The target is the HTH marR-type domain-containing protein from unclassified Aeromicrobium.

Target sequence: MEPLGLLPREGAALLVLRSHGELTQARLGHHLGVDANTLVMILKKLESRGLVERRRDPVDRRRHLVGITVEGDDLRSQVDAAVEQVEARLLRRLDEDEMVTLRELLFLVDDVVGRHRRLAEDP

Starting binder: SRKAAIKLFLSVMKEYFQDFDEILGYNPDDDDDDDDDDDDDDDDFDDEDDDLETFRKLFSSFDGLIMFRWLMPRLRRRLDRILQ

Backbone model:
């Protein structure tokens, strides 16, 4: 398969924007878990490829909203489809006990990672 | 079976990371030969240290952490559907 030319952090940004819709830079950075400088670099690359765009926040004109473009969503859908294929290949090789074990370990790891993030964003 | 569960988890994560990097066009092994001063002369029987080192590697890169955060909930949800 030909590569998509994305760093994982860039692919994640497209997935977040598809899932959440337009977000302020602060919110996008929070979802990605990156600092402001890293986010600026991610957005510069994505904008230069026409994958995201910015527009003024109609509620607070001091801020901009970041949104995914049609080209960005097309690339995001290719990432999404490829990830699904990797998952299908991986899971086909596991028996039920292994799947149960994997699910339990993924839940534990996700809780630890989510706990560190939630300390900063607790609603 | 705790060791077997950890080995399963690490094997799955390694395969996931490698395939994901290939999809994105990221160079997954730009440091593949950085251990040329390697000395595989010892048969260290510390299998827990090997598992910990592999896990540490996955979490030591910024992109590895991003992969865990965004891909692992997807995989867990898919497992929920299959095992339901």
């Amino acid at each position: 398969m030909e590569p998509l030319g994305l760093l994982p952090r860039e692919g994640a940004a497209l997935l977040v924007l598809r899932s959440h819709g337009e977000l302020t830079q602060a919110r996008l950075g929070h979802h990605l878990g990156v600092d402001a400088n890293t986010l600026v670099m991610i957005l510069k690359k994505l904008e230069s490829r026409g994958l995201v765009e910015r527009r003024r926040d109609p509620v607070d004109r001091r801020r901009h909203l970041v949104g995914i473009t049609v080209e960005g969503d097309d690339l995001r859908s290719q990432v999404d489809a490829a990830v699904e294929q990797v998952e299908a290949r991986l899971l086909r090789r596991l028996d039920e006990d292994e799947m149960v074990t994997l699910r339990e370990l993924l839940f534990l790891v996700d809780d630890v990672v989510g706990r560190h993030r939630r300390l900063a964003e607790d609603p | 079976s705790r060791k077997a569960a950890i080995k399963l988890f690490l094997s799955v994560m390694k395969e996931y990371f490698q395939d994901f990097d290939e999809i994105l066009g990221y160079n997954p092994d730009d440091d593949d030969d950085d251990d040329d001063d390697d000395d595989d002369d010892d048969d260290d029987f510390d299998d827990e240290d090997d598992d910990l080192e592999t896990f540490r590697k996955l979490f030591s890169s910024f992109d590895g952490l991003i992969m865990f955060r965004w891909l692992m909930p997807r995989l867990r949800r898919r497992l929920d559907r299959i095992l339901q």

All structures and binding effects described here are computed predictions; none has been measured.

The first variant took the starting design as its parent sequence and made four substitutions in the binder's helix 3: D to N at position 63, F to A at 68, L to M at 75 and D to N at 80. D63 touched the target's P8 and formed a salt bridge with R9, F68 had no steady contact, L75 packed against E87, L91 and L106, and D80 paired with R103. Together the changes are predicted to strengthen binding, so all four were carried forward. N63 kept P8 but lost the salt bridge, M75 kept L91 and L106, and N80 hydrogen-bonded to R103. These contacts alone don't explain the gain.

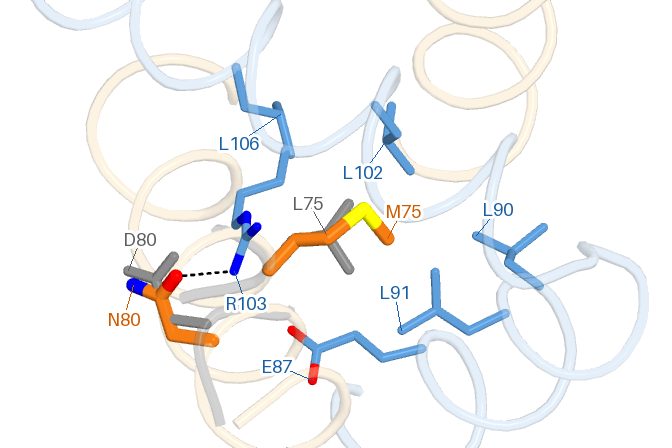
L75M and D80N near the target's E87, L90, L91, L102, R103 and L106, with old side chains in gray, new ones in orange and target residues in blue. Dashes in these pictures mark polar contacts in a single prediction; the text counts only contacts that most of the models share.

The next variant combined F to Q at position 9 in helix 1, F to L at 59 in helix 2, and M to V at 75 and N to Y at 80 in helix 3. F9 had sat against L105, L106 and V109, F59 only grazed V109, M75 packed on L91 and L106, and N80 hydrogen-bonded to R103. The predicted effect is strongly negative, and the parent sequence stood. The model gave no dependable placement, so new contacts can't be read. Polar Q9 probably suits that greasy patch poorly, though its share of the loss is unknown.

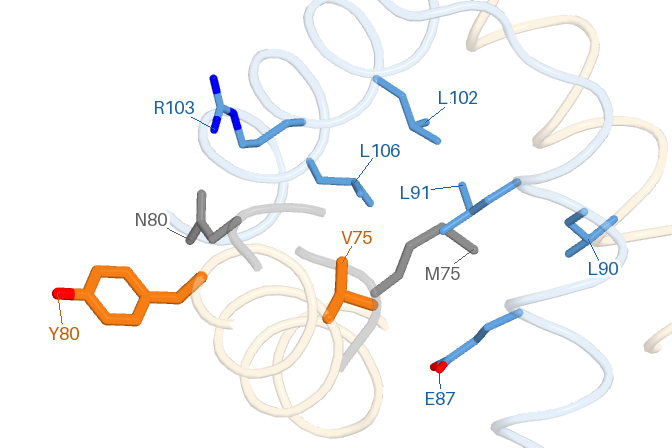
M75V and N80Y, laid onto the earlier design's pose, near the target's E87, L90, L91, L102, R103 and L106.

Another variant changed I to F at position 23 in helix 1, Y to E at 26 in the following loop, F to V at 55 in helix 2 and R to E at 78 in helix 3. I23 packed on L4 and A82 and made a backbone hydrogen bond with L4; Y26 lay against G5 and L7; F55 had no steady contact. R78 packed on E87, A88 and L91, with a salt bridge to E87 and a hydrogen bond to the backbone of E84. This set is expected to hurt binding badly and was dropped. No reliable pose emerged, but E78 would likely repel E87 where R78 had attracted it.

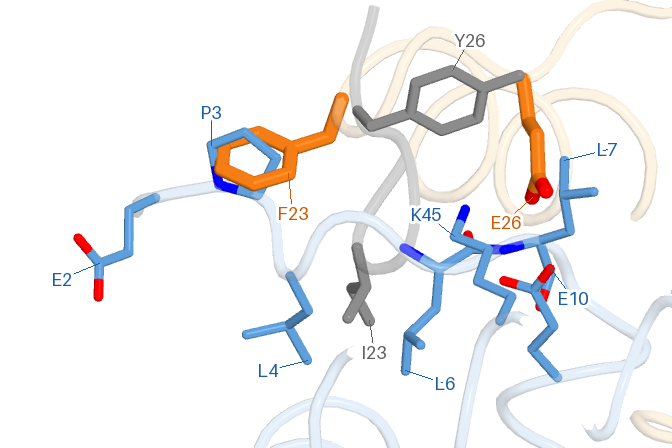
I23F and Y26E, laid onto the earlier design's pose, near the target's E2, P3, L4, L6, L7, E10 and K45.

Three substitutions came next: Y to W at position 26 in the loop, and M to Q at 72 and R to K at 76 in helix 3. Y26 touched G5 and L7, M72 packed on L106 and V109, and R76 lay along L106 and F107. Binding is predicted to weaken greatly, leaving the parent sequence unchanged. With no trustworthy arrangement to inspect, the cause stays open; a polar Q facing L106 and V109 is one plausible contributor.

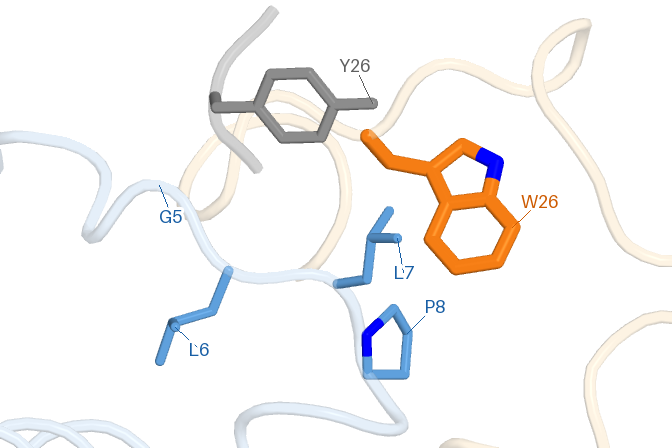
Y26W, laid onto the earlier design's pose, near the target's G5, L6, L7 and P8.

In the following variant, M became F at position 13 and Y became W at 16, both in helix 1, while R became Y at 74 in helix 3. M13 packed on L106. Y16 packed on V86, E87 and L90 and hydrogen-bonded to E87. R74 formed salt bridges with D80 and E87 and also touched V83. The predicted effect is again strongly negative, and none of the edits was kept. The complex could not be placed with confidence, but Y74 lacks the positive charge that had answered two target acids, a likely part of the loss.

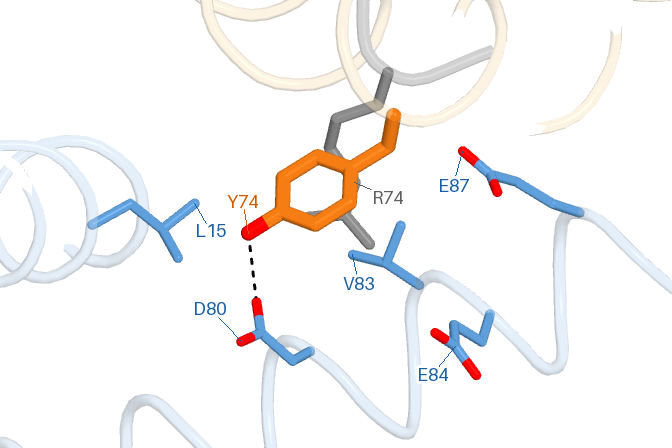
R74Y near the target's L15, D80, V83, E84 and E87.

A further variant paired L to A at position 8 in helix 1 with I to T at 66 and R to K at 76 in helix 3. L8 had packed on E98 and T101, I66 on R9 and L32, and R76 on L106 and F107. This combination is expected to hurt severely, so the parent sequence was retained. The modelled interface was too uncertain to yield contacts. A8 and T66 both offer less greasy surface, which may have mattered.

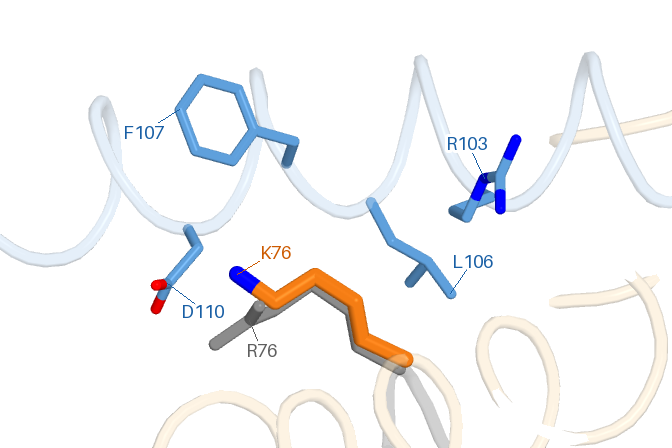
R76K near the target's R103, L106, F107 and D110.

Four positions then changed together: Y to M at 16 in helix 1, Y to H at 26 in the loop, F to V at 59 in helix 2 and W to Q at 70 in helix 3. Y16 packed on V86, E87 and L90 and hydrogen-bonded to E87, Y26 touched G5 and L7, F59 brushed V109, and W70 packed on V16 and H31. Binding is predicted to be weaker, and the set was discarded. M16 kept only L90, H26 made slight contact with L6 and L7, V59 brushed V113, and Q70 moved to A12. M16 cannot replace the tyrosine's side-chain hydrogen bond, which may account for some of the drop.

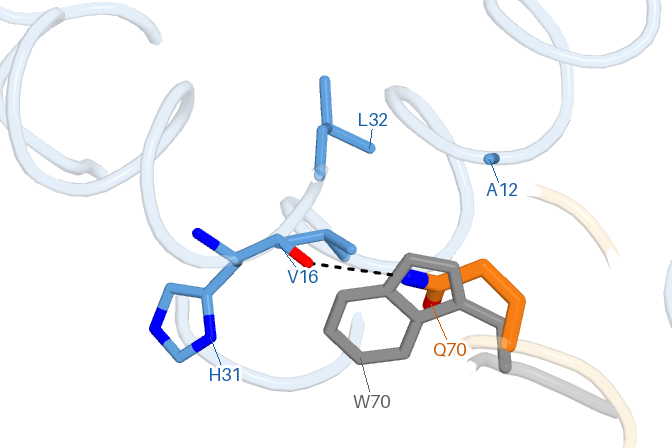
W70Q near the target's A12, V16, H31 and L32.

The variant after that carried I to M at position 23 in helix 1, Y to N at 26 in the loop, F to L at 59 in helix 2 and L to I at 71 in helix 3. I23 held L4 and A82, Y26 held G5 and L7, F59 grazed V109, and L71 packed on V83. The predicted effect is negative, so the parent sequence stayed in place. M23 kept its backbone hydrogen bond with L4 and packed on A82 and V86, L59 lightly touched V109 and V113, N26 scarcely reached L6, and I71 lost steady contact. The smaller, polar N26 probably gave up useful greasy contact.

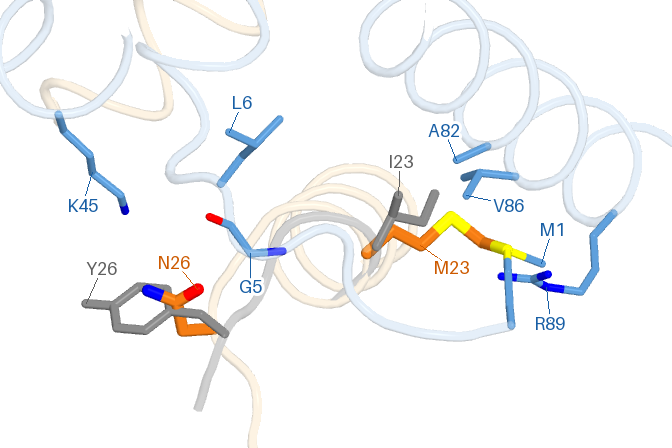
I23M and Y26N near the target's M1, G5, L6, K45, A82, V86 and R89.

Next came L to V at position 24 near the end of helix 1, with W to Y at 70 and L to D at 83 in helix 3. L24 packed on L6, P8 and V79 and made backbone hydrogen bonds with G5 and L6; W70 touched V16 and H31; L83 packed on M99, V100 and R103. A large loss of binding is predicted, and the edits were rejected. V24 kept the backbone bonds but packed only on L6, Y70 shifted to L15, and D83 had no steady contact. A small charged group is a poor substitute for leucine beside M99 and V100, which may explain part of the result.

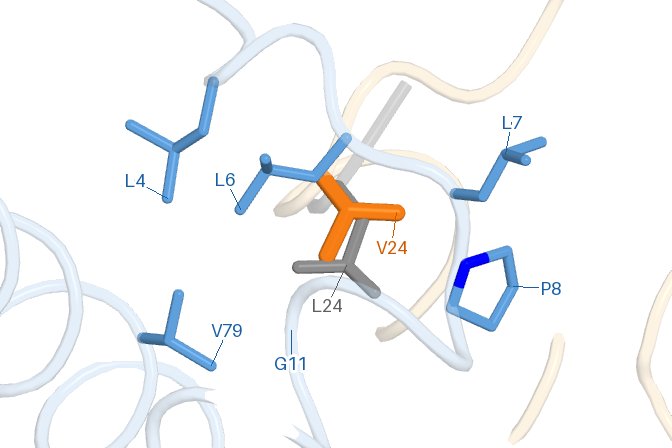
L24V near the target's L4, L6, L7, P8, G11 and V79.

The next set was F to M at position 20 in helix 1, G to R at 25 in the loop, and N to W at 63 and L to Y at 79 in helix 3. F20 packed on P8 and V83, G25 lightly touched P3 through L6, N63 lay on P8, and L79 was surrounded by L91, M99, L102 and R103. Binding is predicted to weaken sharply; the parent sequence remained. The whole pose shifted: M20 packed on V83 and V86, R25 made the same light contacts as glycine, W63 reached L32, G33 and D110, and Y79 lost steady contact. The bulkier Y79 probably fitted L79's site poorly.

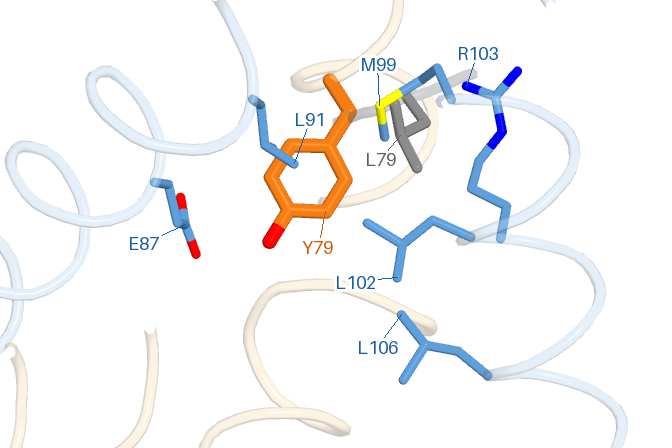
L79Y near the target's E87, L91, M99, L102, R103 and L106.

Another greasy-for-greasy set exchanged L for V at position 8 and L for M at 24 in helix 1, and I for Y at 66 and W for F at 70 in helix 3. L8 packed on E98 and T101, L24 on L6, P8 and V79, I66 on R9 and L32, and W70 on V16 and H31. The variant is expected to bind far less well, and nothing was adopted. V8 only skimmed L94 and E98, M24 lost P8, Y66 turned to A12 and L15, and F70 met A12 and V16. The shorter V8 likely reaches less of the target.

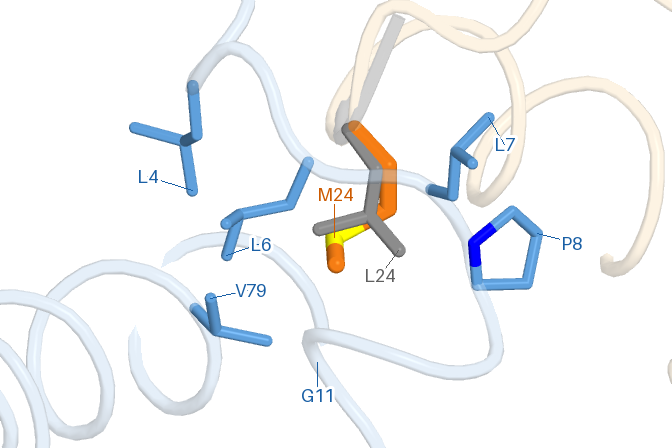
L24M near the target's L4, L6, L7, P8, G11 and V79.

G to L at position 25 in the loop was then joined by R to K at 69, M to L at 75 and N to S at 80 in helix 3. G25 touched P3 through L6 only lightly, R69 hydrogen-bonded to the backbone of H31 but lay close to the like-charged R117, M75 packed on L91 and L106, and N80 hydrogen-bonded to R103. Predicted binding is essentially unchanged, and the parent sequence was kept. L25 packed on L7, K69 barely met H31, L75 added E87 to its contacts, and S80 preserved the bond to R103. The near-tie fits the modest chemical changes at 69, 75 and 80.

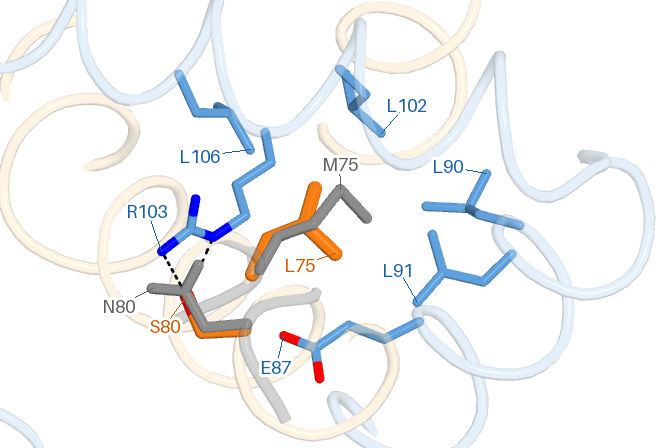
M75L and N80S near the target's E87, L90, L91, L102, R103 and L106.

The following variant put Q for D at position 21 in helix 1, and M for W at 70 and K for R at 76 in helix 3. D21 barely touched P8, W70 packed on V16 and H31, and R76 lay on L106 and F107. The predicted effect is positive, and all three substitutions joined the parent sequence. Q21 had no steady contact, M70 packed on A12, and K76 kept its greasy neighbors while forming a salt bridge with D110. That opposite-charge pairing may contribute, but the three edits were not separated.

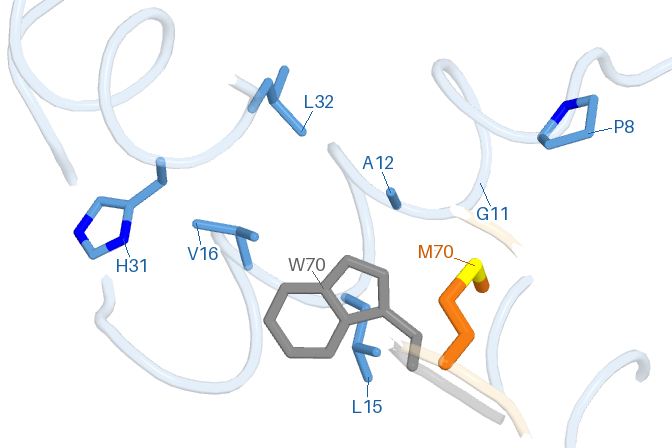
W70M near the target's P8, G11, A12, L15, V16, H31 and L32.

On this updated parent sequence, D became E at position 19 and L became I at 24, both in helix 1, and M became L at 67 in helix 3. D19 packed on V86 and formed a salt bridge with R89, L24 packed on L6 and P8 beside its backbone bonds, and M67 lay on P8. Binding is predicted to weaken, so the set was left out. Yet E19 and L67 kept their contacts, and I24 even added a backbone hydrogen bond with L4. Elsewhere, N63 lost its hydrogen bond to the backbone of R9 and I66 lost P8, but the direct contacts don't explain why.

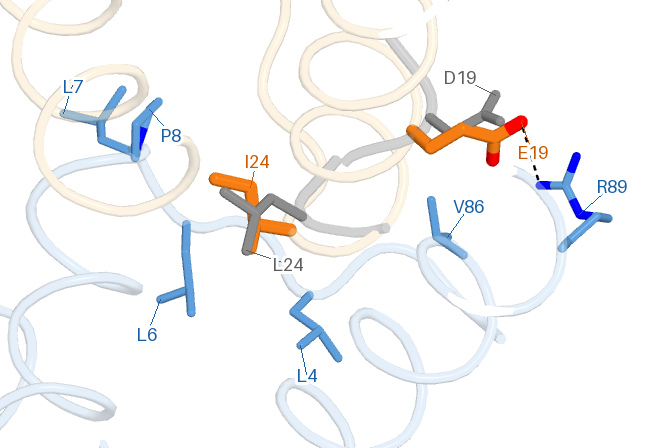
L24I and D19E near the target's L4, L6, L7, P8, V86 and R89.

The same D to E change at position 19 returned alongside M to E at 75, I to V at 82 and L to I at 83 in helix 3. D19 still faced V86 and R89, M75 packed on L91 and L106, I82 on M99, and L83 on M99, V100 and R103. This variant is predicted to bind much more weakly, and the parent sequence was unchanged. Its pose was not dependable. Placing a negative charge at 75, against L91 and L106, is a likely liability.

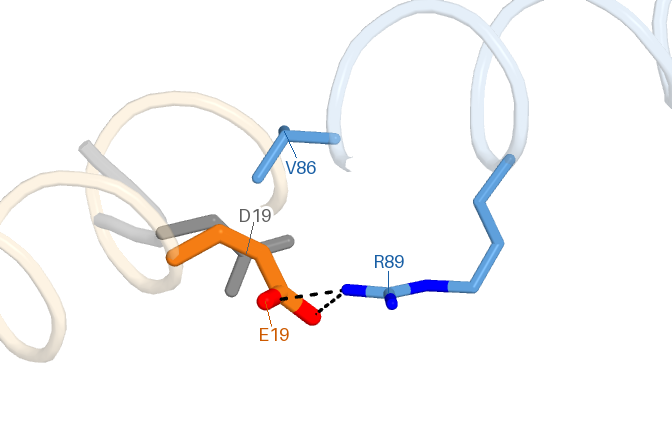
D19E near the target's V86 and R89.

E to M at position 15 and L to I at 24, both in helix 1, were next combined with M to L at 67 in helix 3. E15 packed on L90 and paired with R93, L24 rested on L6 and P8, and M67 touched P8. The combination is expected to hurt, and it was not carried on. M15 kept L90 but, being uncharged, lost the salt bridge with R93, a probable cost. I24 gained L7 and a backbone bond with L4, while L67 lost steady contact.

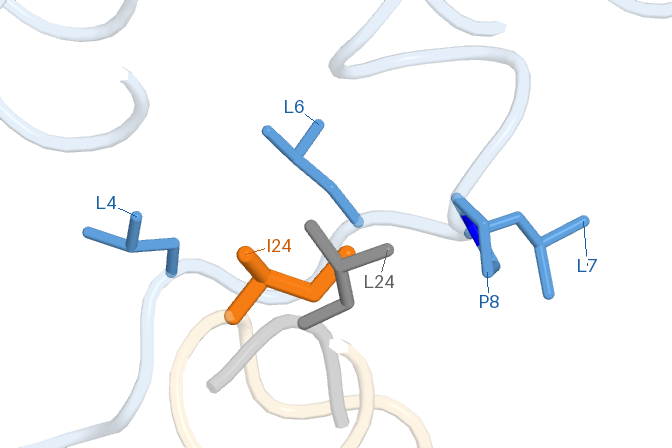
L24I near the target's L4, L6, L7 and P8.

A different group held D to E at position 40 in a loop, and F to P at 62, I to S at 66 and R to M at 69 in helix 3. D40 had no steady contact, F62 packed on G33 and V34, I66 on P8 and R9, and R69 barely touched H31. Weaker binding is predicted, and the parent sequence stood. E40 still touched nothing steadily, P62 merely brushed R9, and M69 packed on G33. S66 kept R9 and hydrogen-bonded to the backbone of L32, but lost P8. Less greasy surface at 62 and 66 may outweigh those gains.

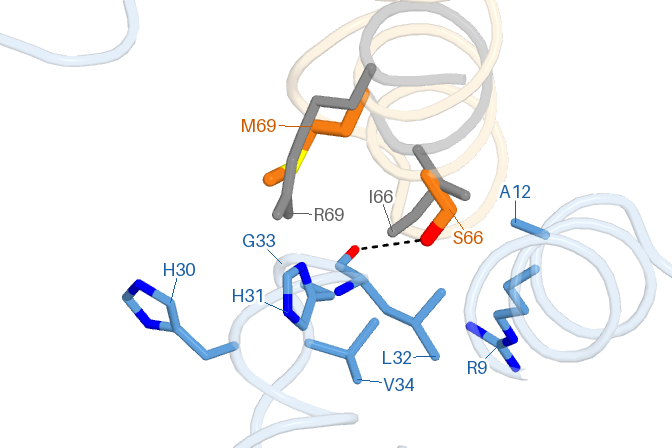
I66S and R69M near the target's R9, A12, H30, H31, L32, G33 and V34.

Polar or charged residues then replaced I with Q at position 6 and Y with E at 16 in helix 1, and M with E at 70 in helix 3. I6 barely touched L105, Y16 packed on E87 and L90 and hydrogen-bonded to E87, and M70 packed on A12. The predicted effect is strongly negative, and the edits were refused. No firm pose was available to compare, but E16 would probably be repelled by E87.

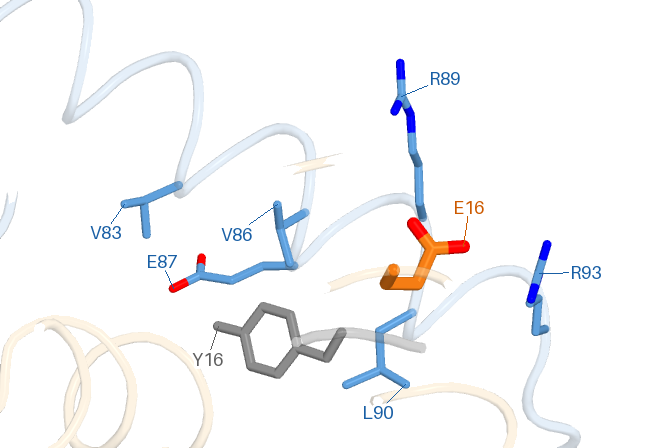
Y16E near the target's V83, V86, E87, R89, L90 and R93.

One more variant set E to Q at position 15 in helix 1 beside N to I at 63, R to Y at 78 and L to E at 83 in helix 3. E15 packed on L90 and paired with R93; N63 touched P8 and hydrogen-bonded to the backbone of R9; R78 packed on E87, A88 and L91, paired with E87 and bonded to the backbone of E84; L83 packed on M99, V100 and R103. Binding is predicted to fall steeply, and the parent sequence was kept. Q15 held L90 and I63 held P8, but both lost their polar partners. Y78 kept the packing without the salt bridge, and E83 paired with R103 but lost M99 and V100. Losing charge pairs at 15 and 78 is a reasonable partial explanation.

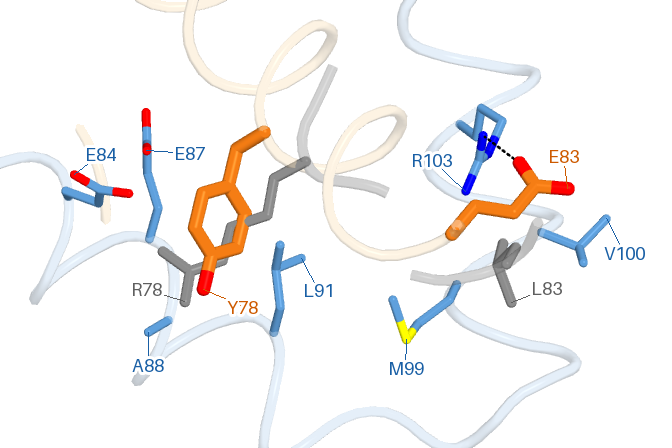
R78Y and L83E near the target's E84, E87, A88, L91, M99, V100 and R103.

The best design overall is therefore the parent sequence that gained Q21, M70 and K76 on top of N63, A68, M75 and N80. It is predicted to bind far more strongly than the starting design.

Final binder: SRKAAIKLFLSVMKEYFQDFQEILGYNPDDDDDDDDDDDDDDDDFDDEDDDLETFRKLFSSFNGLIMARMLMPRMKRRLNRILQ

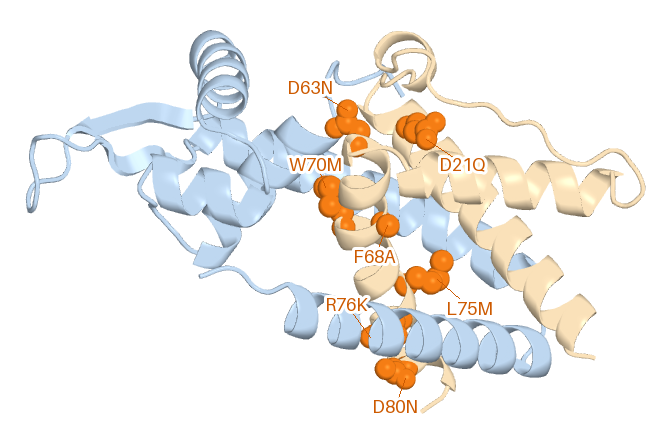
The whole final complex, with the target in pale blue, the binder in pale orange and the side chains that differ from the start as orange spheres.

The predictions favor a binder that lays two helices against this target, greasy at the core and with charges matched around it. In helix 1, L8, F9, V12 and M13 cover the target's stretch from E98 to V109, while F20, I23 and L24 address V83, A82 and the L4 to P8 segment. L24 looks worth keeping: V, M and I all came with predicted losses, though never alone. Y16, which both packs and hydrogen-bonds beside E87, fared likewise against W, M and E, as did Y26 against E, W, H and N.

In helix 3, L79 and L83 suit the greasy ground around M99 and L102; D, I and E at 83 all appeared in sharply weaker sets, even when E83 found R103. Position 75 seems to accept either L or M, but V and E accompanied large losses. At 70, M came with a gain, whereas Q, Y, F and E did not. I66 is favored over T, Y and S.

Charge should answer charge. R74 and R78 face target acids, K76 can pair with D110, and E15 and D19 pair with R93 and R89. Acids facing E87 are best avoided, as are polar groups against L105, L106 and V109. Even D19E, which keeps the charge, appeared only in weaker sets. Since nearly every lesson comes from edits made together, single substitutions at 16, 24, 70 and 78 would be the most informative next test.